Student: The target is an Actinomycetes protein containing the L25 domain of large ribosomal subunit protein bL25.

Target sequence: MATHKLEAAARTGFGKGAARKLRRAERVPAVIYGPGIEPVHISLPGQETFLLLREPGVTFEISIDGADAVVVAPKQVQRDPITGFLEHVDLMPVKGE

Starting binder: QELTAAERNFREFMAMYPGPGQARLGLRQYRVLMRVAHRQPAASPEAREERERNFRETERLAAEFERRLDELERQ

Computed backbone of the complex, before any changes:
Amino acid sequence: MATHKLEAAARTGFGKGAARKLRRAERVPAVIYGPGIEPVHISLPGQETFLLLREPGVTFEISIDGADAVVVAPKQVQRDPITGFLEHVDLMPVKGE
Amino acid sequence: QELTAAERNFREFMAMYPGPGQARLGLRQYRVLMRVAHRQPAASPEAREERERNFRETERLAAEFERRLDELERQ
């Protein structure tokens, strides 16, 4: 089991076309959620995240806009059924290793 | 006597991090997540004002918790 670093950006736009704009920039929308927190909406680098999600049990050290990292695990991944590309990633905080 | 929403949320999150060593990690993660969430767009001005109140209470709770951890480490 390995933890990999990812750089994320906090999402500021949620209106029409926001997800399409992210895809054009090769980023995938994600959310960090869990007990006791409001959802934190971010974007992840699309190709890097796609490749890392192939590893079972992967965890991420995510730095949001350069802040101190948080350790999260993927809990659900939505993919385009035709292309297999990531559409959305659900993440939850974990203790880390 | 009754817990505020901020207190309930804080305790629920911190339950994932038992013990002083894990609690310091959990506190750091909670502060990062809350600060990012706090700055994200709100549905209305009223929702933004409520979020600001909850955020301030949460920061106060986190600071108090941290001071307690620091005190325990000096024991």

Tutor: Every structure and binding outcome here is a prediction, with no experimental measurement behind it.

Student: In the binder's second helix, L33 packs against target I32, V40 and V70, and V36 against target V40 and I64. Do L33R and V36A do anything to predicted binding?

Tutor: Yes, they weaken it. The binder shifts pose, and neither new residue keeps a steady contact. Adding charge and removing bulk probably both suit this hydrophobic patch poorly.

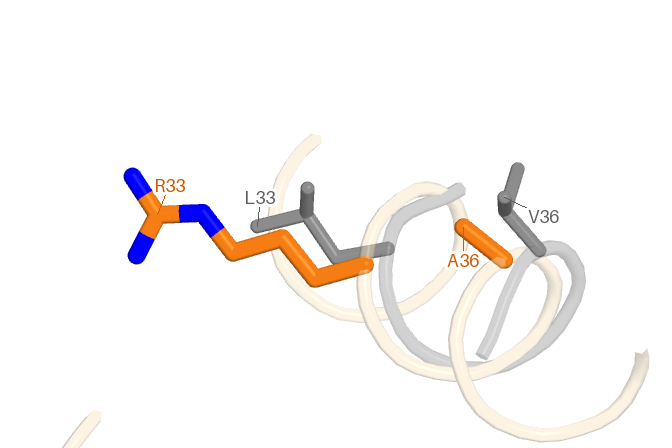
L33R and V36A, with the old binder overlaid on the new pose, old side chains gray, new ones orange, and no target residue (blue elsewhere) near enough to draw. In every panel, a dashed line is a polar contact in that particular model; the discussion ignores those that don't recur across predictions.

Student: Binder F13 rests on target I37 and P93, while Y30 touches target I37 and hydrogen-bonds to the G36 backbone. Would you expect F13T with Y30S to loosen the hold?

Tutor: Yes, the predicted hold loosens greatly, and no reliable pose emerges. Small polar side chains probably cannot cover target I37 as the rings do.

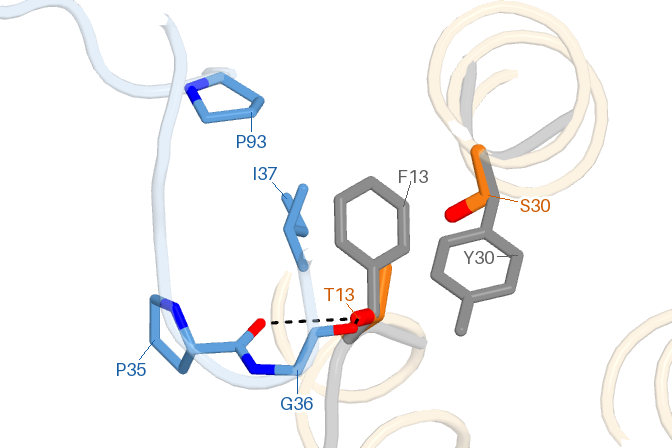
F13T and Y30S beside target P35, G36, I37 and P93.

Student: Y30W changes that same tyrosine, and P41I replaces a binder loop proline lying against target F14. What is the predicted effect on complex formation?

Tutor: It is strongly disfavoured, with no dependable pose. Tryptophan lacks tyrosine's hydroxyl and isoleucine lacks proline's rigidity; either might matter.

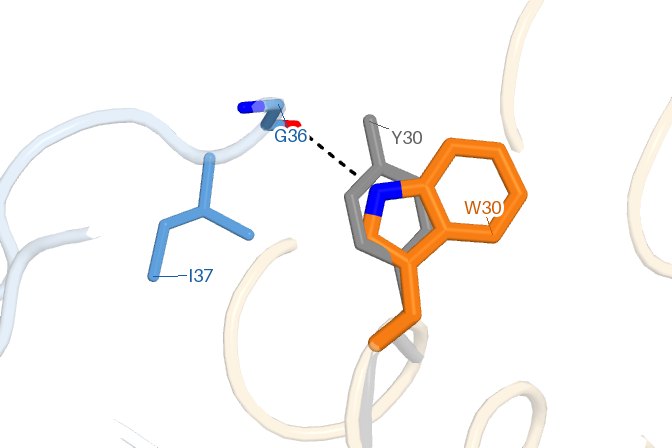
Y30W near target G36 and I37.

Student: Binder V32 touches target D68 and V70, and R51, in the third helix, forms a salt bridge with target E38. With V32F and R51K, is predicted binding stronger or weaker?

Tutor: Neither; about equal, so the starting design remains the incumbent. F32 lies against target I64, A67, D68 and A69, and K51 keeps the bridge. Binder Q29 loses its hydrogen bond to target V71 while Q22 gains one to target K95, so gains may offset losses.

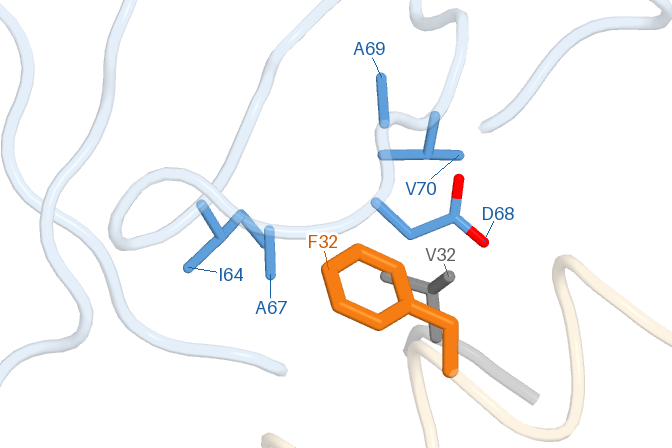
V32F among target I64, A67, D68, A69 and V70.

Student: G21 and L25, in the binder's second helix, have no steady target contact. Do G21R and L25R compromise recognition?

Tutor: No, predicted recognition improves, and this becomes the incumbent. Neither arginine makes a steady contact, but binder M16, Y17 and Q22 gain contacts with target K95, G96 and E97, respectively. The effect may be indirect, perhaps through a steadier helix once glycine is gone.

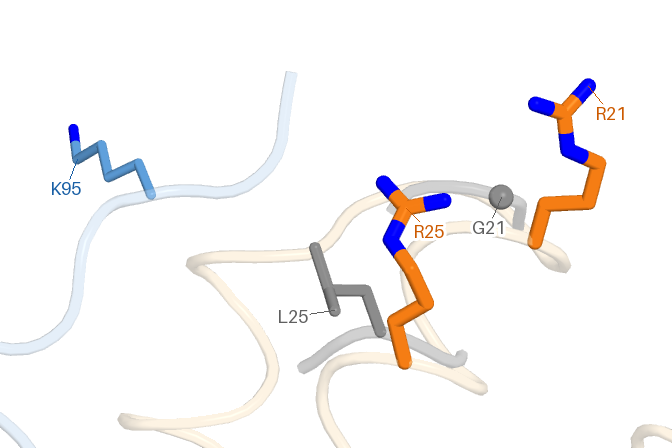
G21R and L25R with target K95.

Student: In the binder's first loop, Y17 now hydrogen-bonds to the target V94 backbone and touches G96; binder P18 has no steady partner. Which way do Y17F and P18S shift predicted affinity?

Tutor: Upward, and both are kept. F17 packs against target K95, and binder M16 trades contacts with target P35 and G96 for V94. The ring may suit lysine's hydrocarbon stem, though the serine could equally help by relaxing the loop.

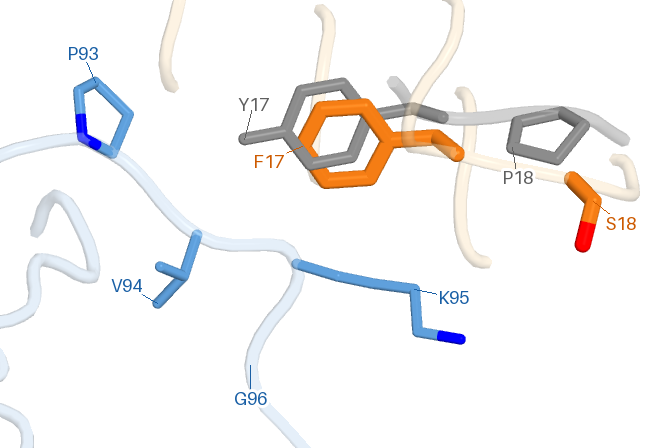
Y17F and P18S near target P93, V94, K95 and G96.

Student: In the second helix, binder Q22 grazes target K95, and A37 grazes target E38, P39 and V40. Do Q22Y and A37Y affect predicted binding at all?

Tutor: Yes, they weaken it. Y22 packs on target K95 and Y37 on target E38, but binder R51 loses its bridge to E38, and Q40 its packing on target H41. Bulk at 37 may crowd that stretch.

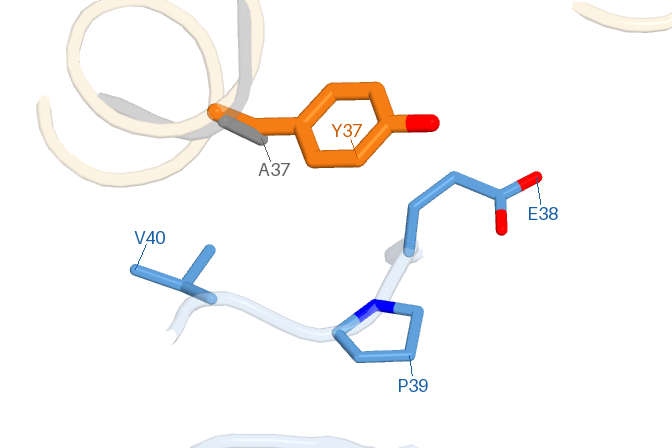
A37Y beside target E38, P39 and V40.

Student: Binder L33 contacts target I32, I37, V40 and V70. The binder's loop residue Q40 packs on target H41 and hydrogen-bonds to the R11 and H41 backbones. Would you expect L33M with Q40L to loosen the hold?

Tutor: Yes, it is predicted to loosen sharply. M33 swaps target I32 for P93, L40 lies on target F14 without those hydrogen bonds, and the binder's R51 bridge disappears. Remaining hydrophobic at 33 may not be enough, but Q40L could also be responsible.

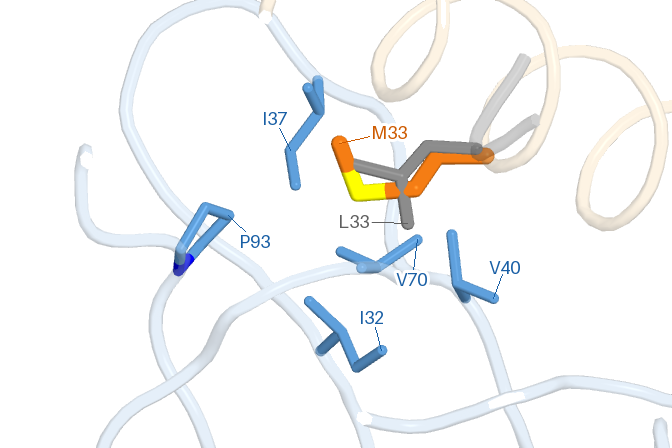
L33M among target I32, I37, V40, V70 and P93.

Student: E12D shortens a first-helix binder residue touching target P35, and Q40N shortens that hydrogen-bonding glutamine. What do you predict for complex formation?

Tutor: It is essentially unaffected, and the incumbent stays. D12 still touches target P35, while N40 bonds to the target P39 backbone instead. Glutamine's particular bonds therefore seem replaceable.

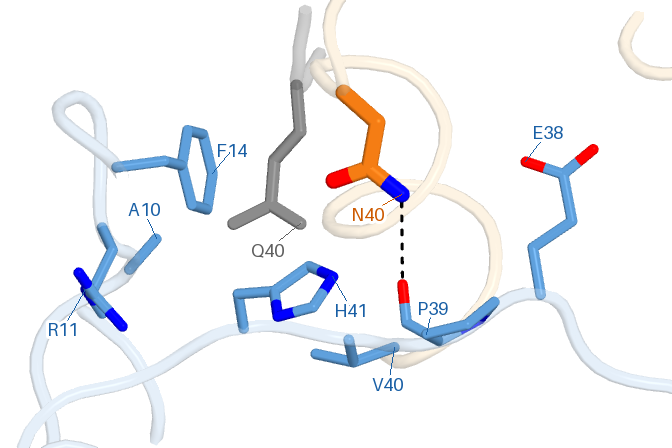
Q40N near target R11, F14, P39 and H41.

Student: Binder Q22 and R25 both only brush target K95. With Q22E and R25I, is predicted binding stronger or weaker?

Tutor: About equal, so neither is kept. E22 packs against target K95 and forms a salt bridge with it, while I25 has no steady contact. An exposed bridge may gain little over contact with water, or R25I may cancel its benefit.

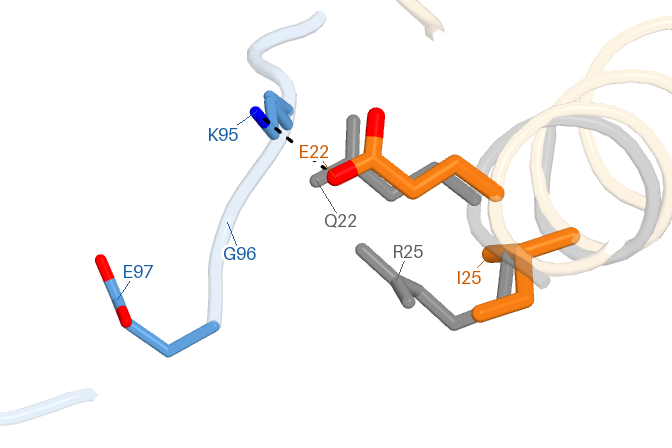
Q22E and R25I near target K95, G96 and E97.

Student: Binder F17 lies on target K95, and L33 in the hydrophobic patch around target V40. Do F17L and L33A compromise recognition?

Tutor: Yes, severely in the prediction, which finds no trustworthy pose. Alanine probably leaves the patch unfilled, and losing the ring may add to the damage.

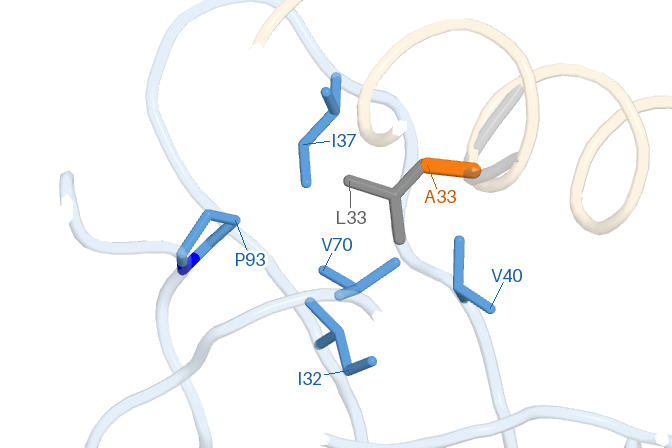
L33A overlaid on the incumbent's pose, with target I32, I37, V40, V70 and P93.

Student: Binder N9, in the first helix, touches target G36. Which way does N9Y, paired with the same L33A, move predicted affinity?

Tutor: Steeply downward, again without a credible pose. The shared L33A is the natural suspect, so this says little about tyrosine at 9.

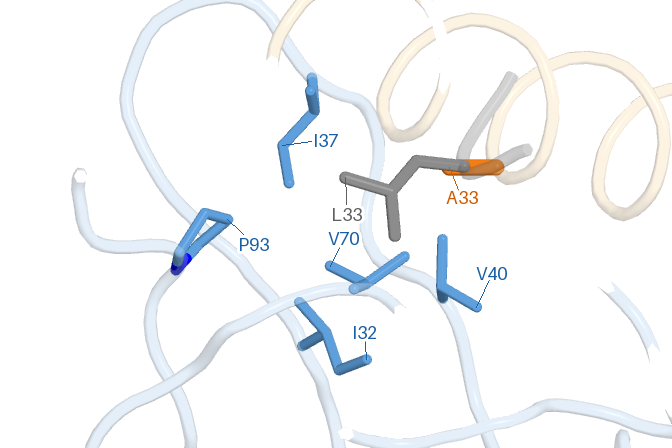
L33A from this variant on the incumbent's pose, amid target I32, I37, V40, V70 and P93.

Student: Binder Y30 engages target G36 and I37, and A37 sits lightly against target E38 to V40. Do Y30K and A37E do anything to predicted binding?

Tutor: Yes, they weaken it greatly. K30 still bonds to the target G36 backbone but no longer packs on I37. E37 meets target E38, and the binder's R51 bridge is lost. Missing ring packing and neighbouring negative charges are both plausible causes.

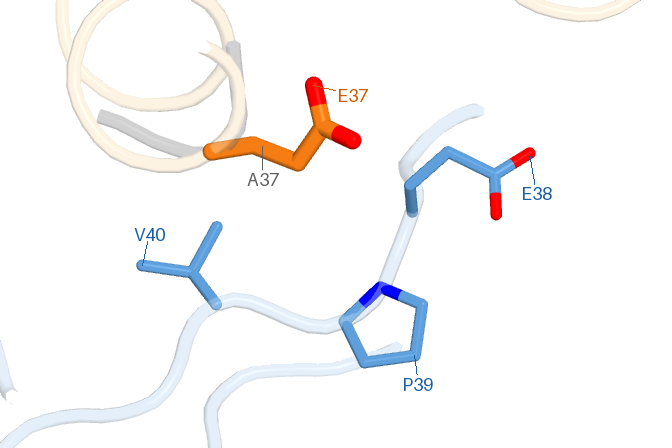
A37E beside target E38, P39 and V40.

Student: Binder M16 packs on target P93, V94 and K95, and L33 on the hydrophobic patch. Would you expect M16L with L33D to loosen the hold?

Tutor: Yes, drastically; no convincing pose is predicted. Burying aspartate among hydrophobic side chains is probably costly, which leaves M16L hard to judge.

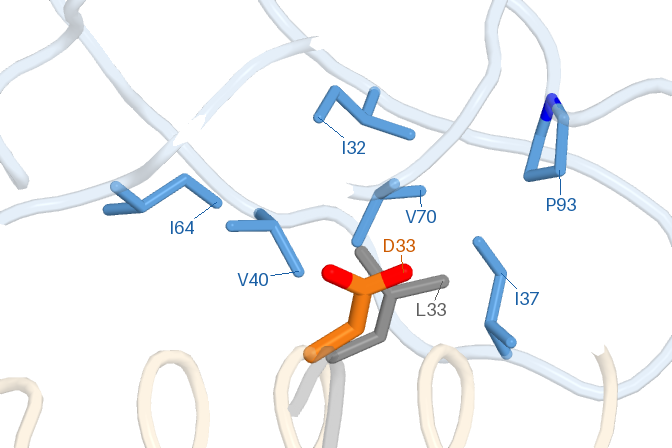
L33D overlaid on the incumbent's pose, with target I32, I37, V40, I64, V70 and P93.

Student: Binder E12 touches target P35, and F17 touches target K95. What do you predict for complex formation with E12R and F17L?

Tutor: It is heavily disfavoured. R12 retains target P35, but L17 has no steady contact, and binder M16 leaves target V94 and K95 for P35. That suggests the ring helps secure this end of the interface, though the charge reversal may contribute.

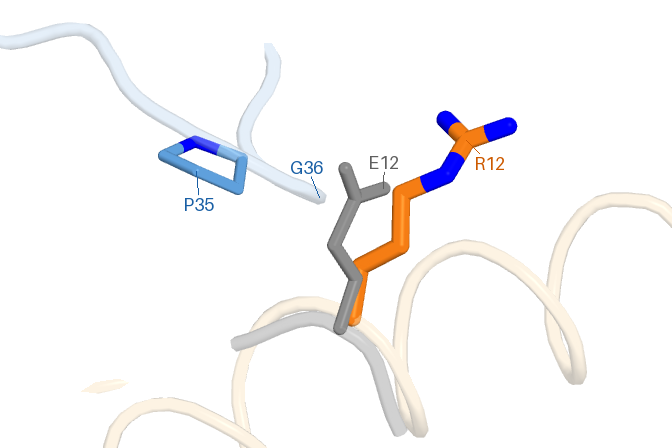
E12R near target P35 and G36.

Student: Binder V32 contacts target A67, D68 and V70, while A37 skims target E38 to V40. With V32K and A37N, is predicted binding stronger or weaker?

Tutor: Much weaker. K32 packs on target I64 and bonds to its backbone, N37 bonds to the target P39 backbone, and binder R28 loses target D68. The new hydrogen bonds apparently cannot make up for the disturbed packing.

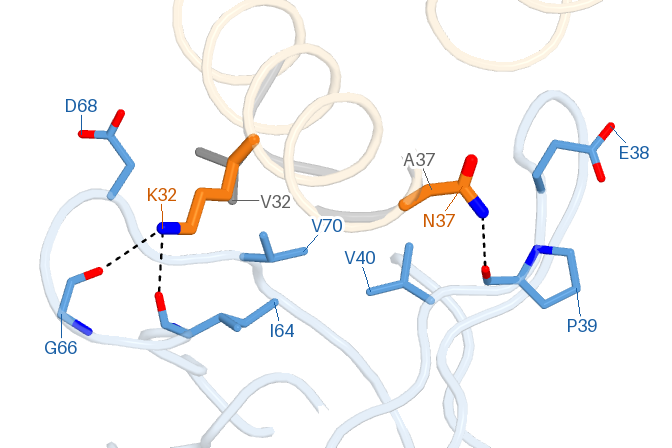
V32K and A37N with target E38, P39, V40, I64, D68 and V70.

Student: Binder M34, in the second helix, has no steady target contact, and R51 pairs with target E38. Do M34V and R51K compromise recognition?

Tutor: No, predicted recognition improves, giving a new incumbent. K51 preserves the bridge, and V34 has no steady partner, so the contacts do not explain the gain. R51K was also in an earlier neutral pair, which hints at M34V without isolating it.

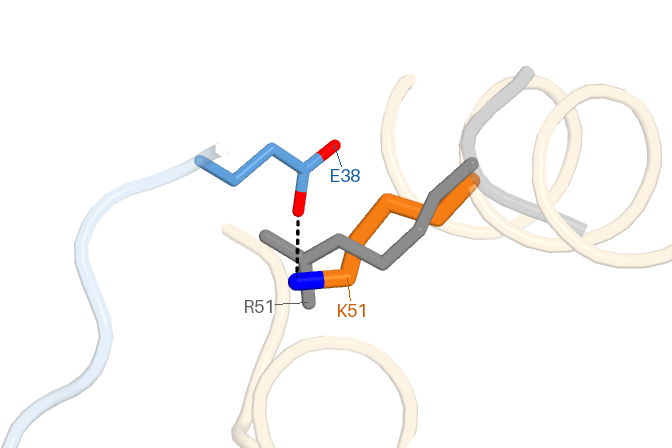
R51K with target E38.

Student: A63 and F65, in the binder's third helix, make no steady contact with the target. In which direction do A63D and F65L shift predicted affinity?

Tutor: Upward, and both are kept. Neither new residue engages the target, so any explanation, such as an effect on the binder's own fold, is tentative.

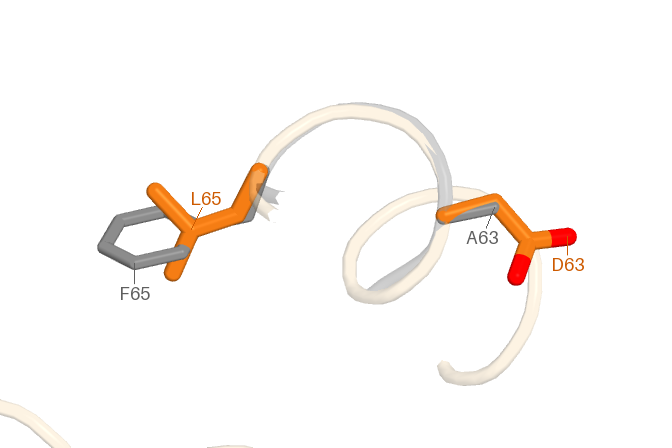
A63D and F65L, with no target residue near enough to draw.

Student: Which design is best overall?

Tutor: This last variant, carrying Y17F, P18S, G21R, L25R, M34V, R51K, A63D and F65L. It is predicted to bind far better than the start, with a confidently modelled interface.

Final binder: QELTAAERNFREFMAMFSGPRQARRGLRQYRVLVRVAHRQPAASPEAREEKERNFRETERLADELERRLDELERQ

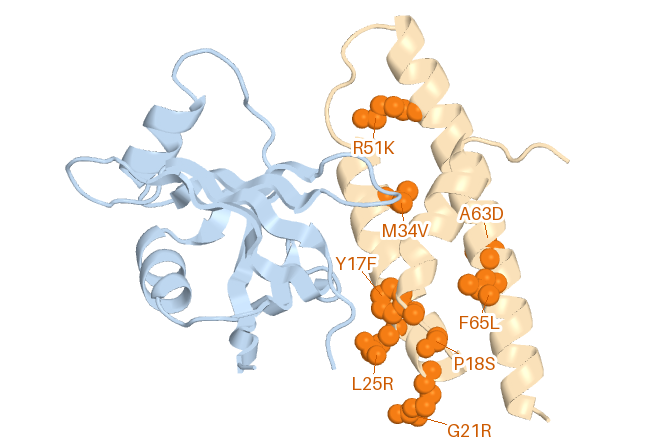
The final complex, with the target pale blue, the binder pale orange and the mutated side chains as orange spheres.

Student: What does this target want from a binder?

Tutor: The predictions favor a close hydrophobic fit, although mutations always came in pairs, so individual roles are inferred. Binder L33 covers target I32, I37, V40 and V70, flanked by nonpolar V32 and V36. Aromatic F13 and Y30 cover target I37, with Y30 also bonding to the G36 backbone. Binder M16 and an aromatic ring at 17 hold the target stretch from P93 to K95.

Around that core, the favored design has binder P41 on target F14, an amide at 40 and Q29 bonding to target backbone, and a positive residue at 51 facing target E38. Alanine suits binder position 37, where every larger replacement belonged to a poorer variant.

Avoid shrinking or charging the core, especially binder position 33, and giving up the rings at 13, 17 and 30. Extra contacts alone do not ensure better predicted binding, and positions with no steady target contact deserve attention, since every improving pair included at least one.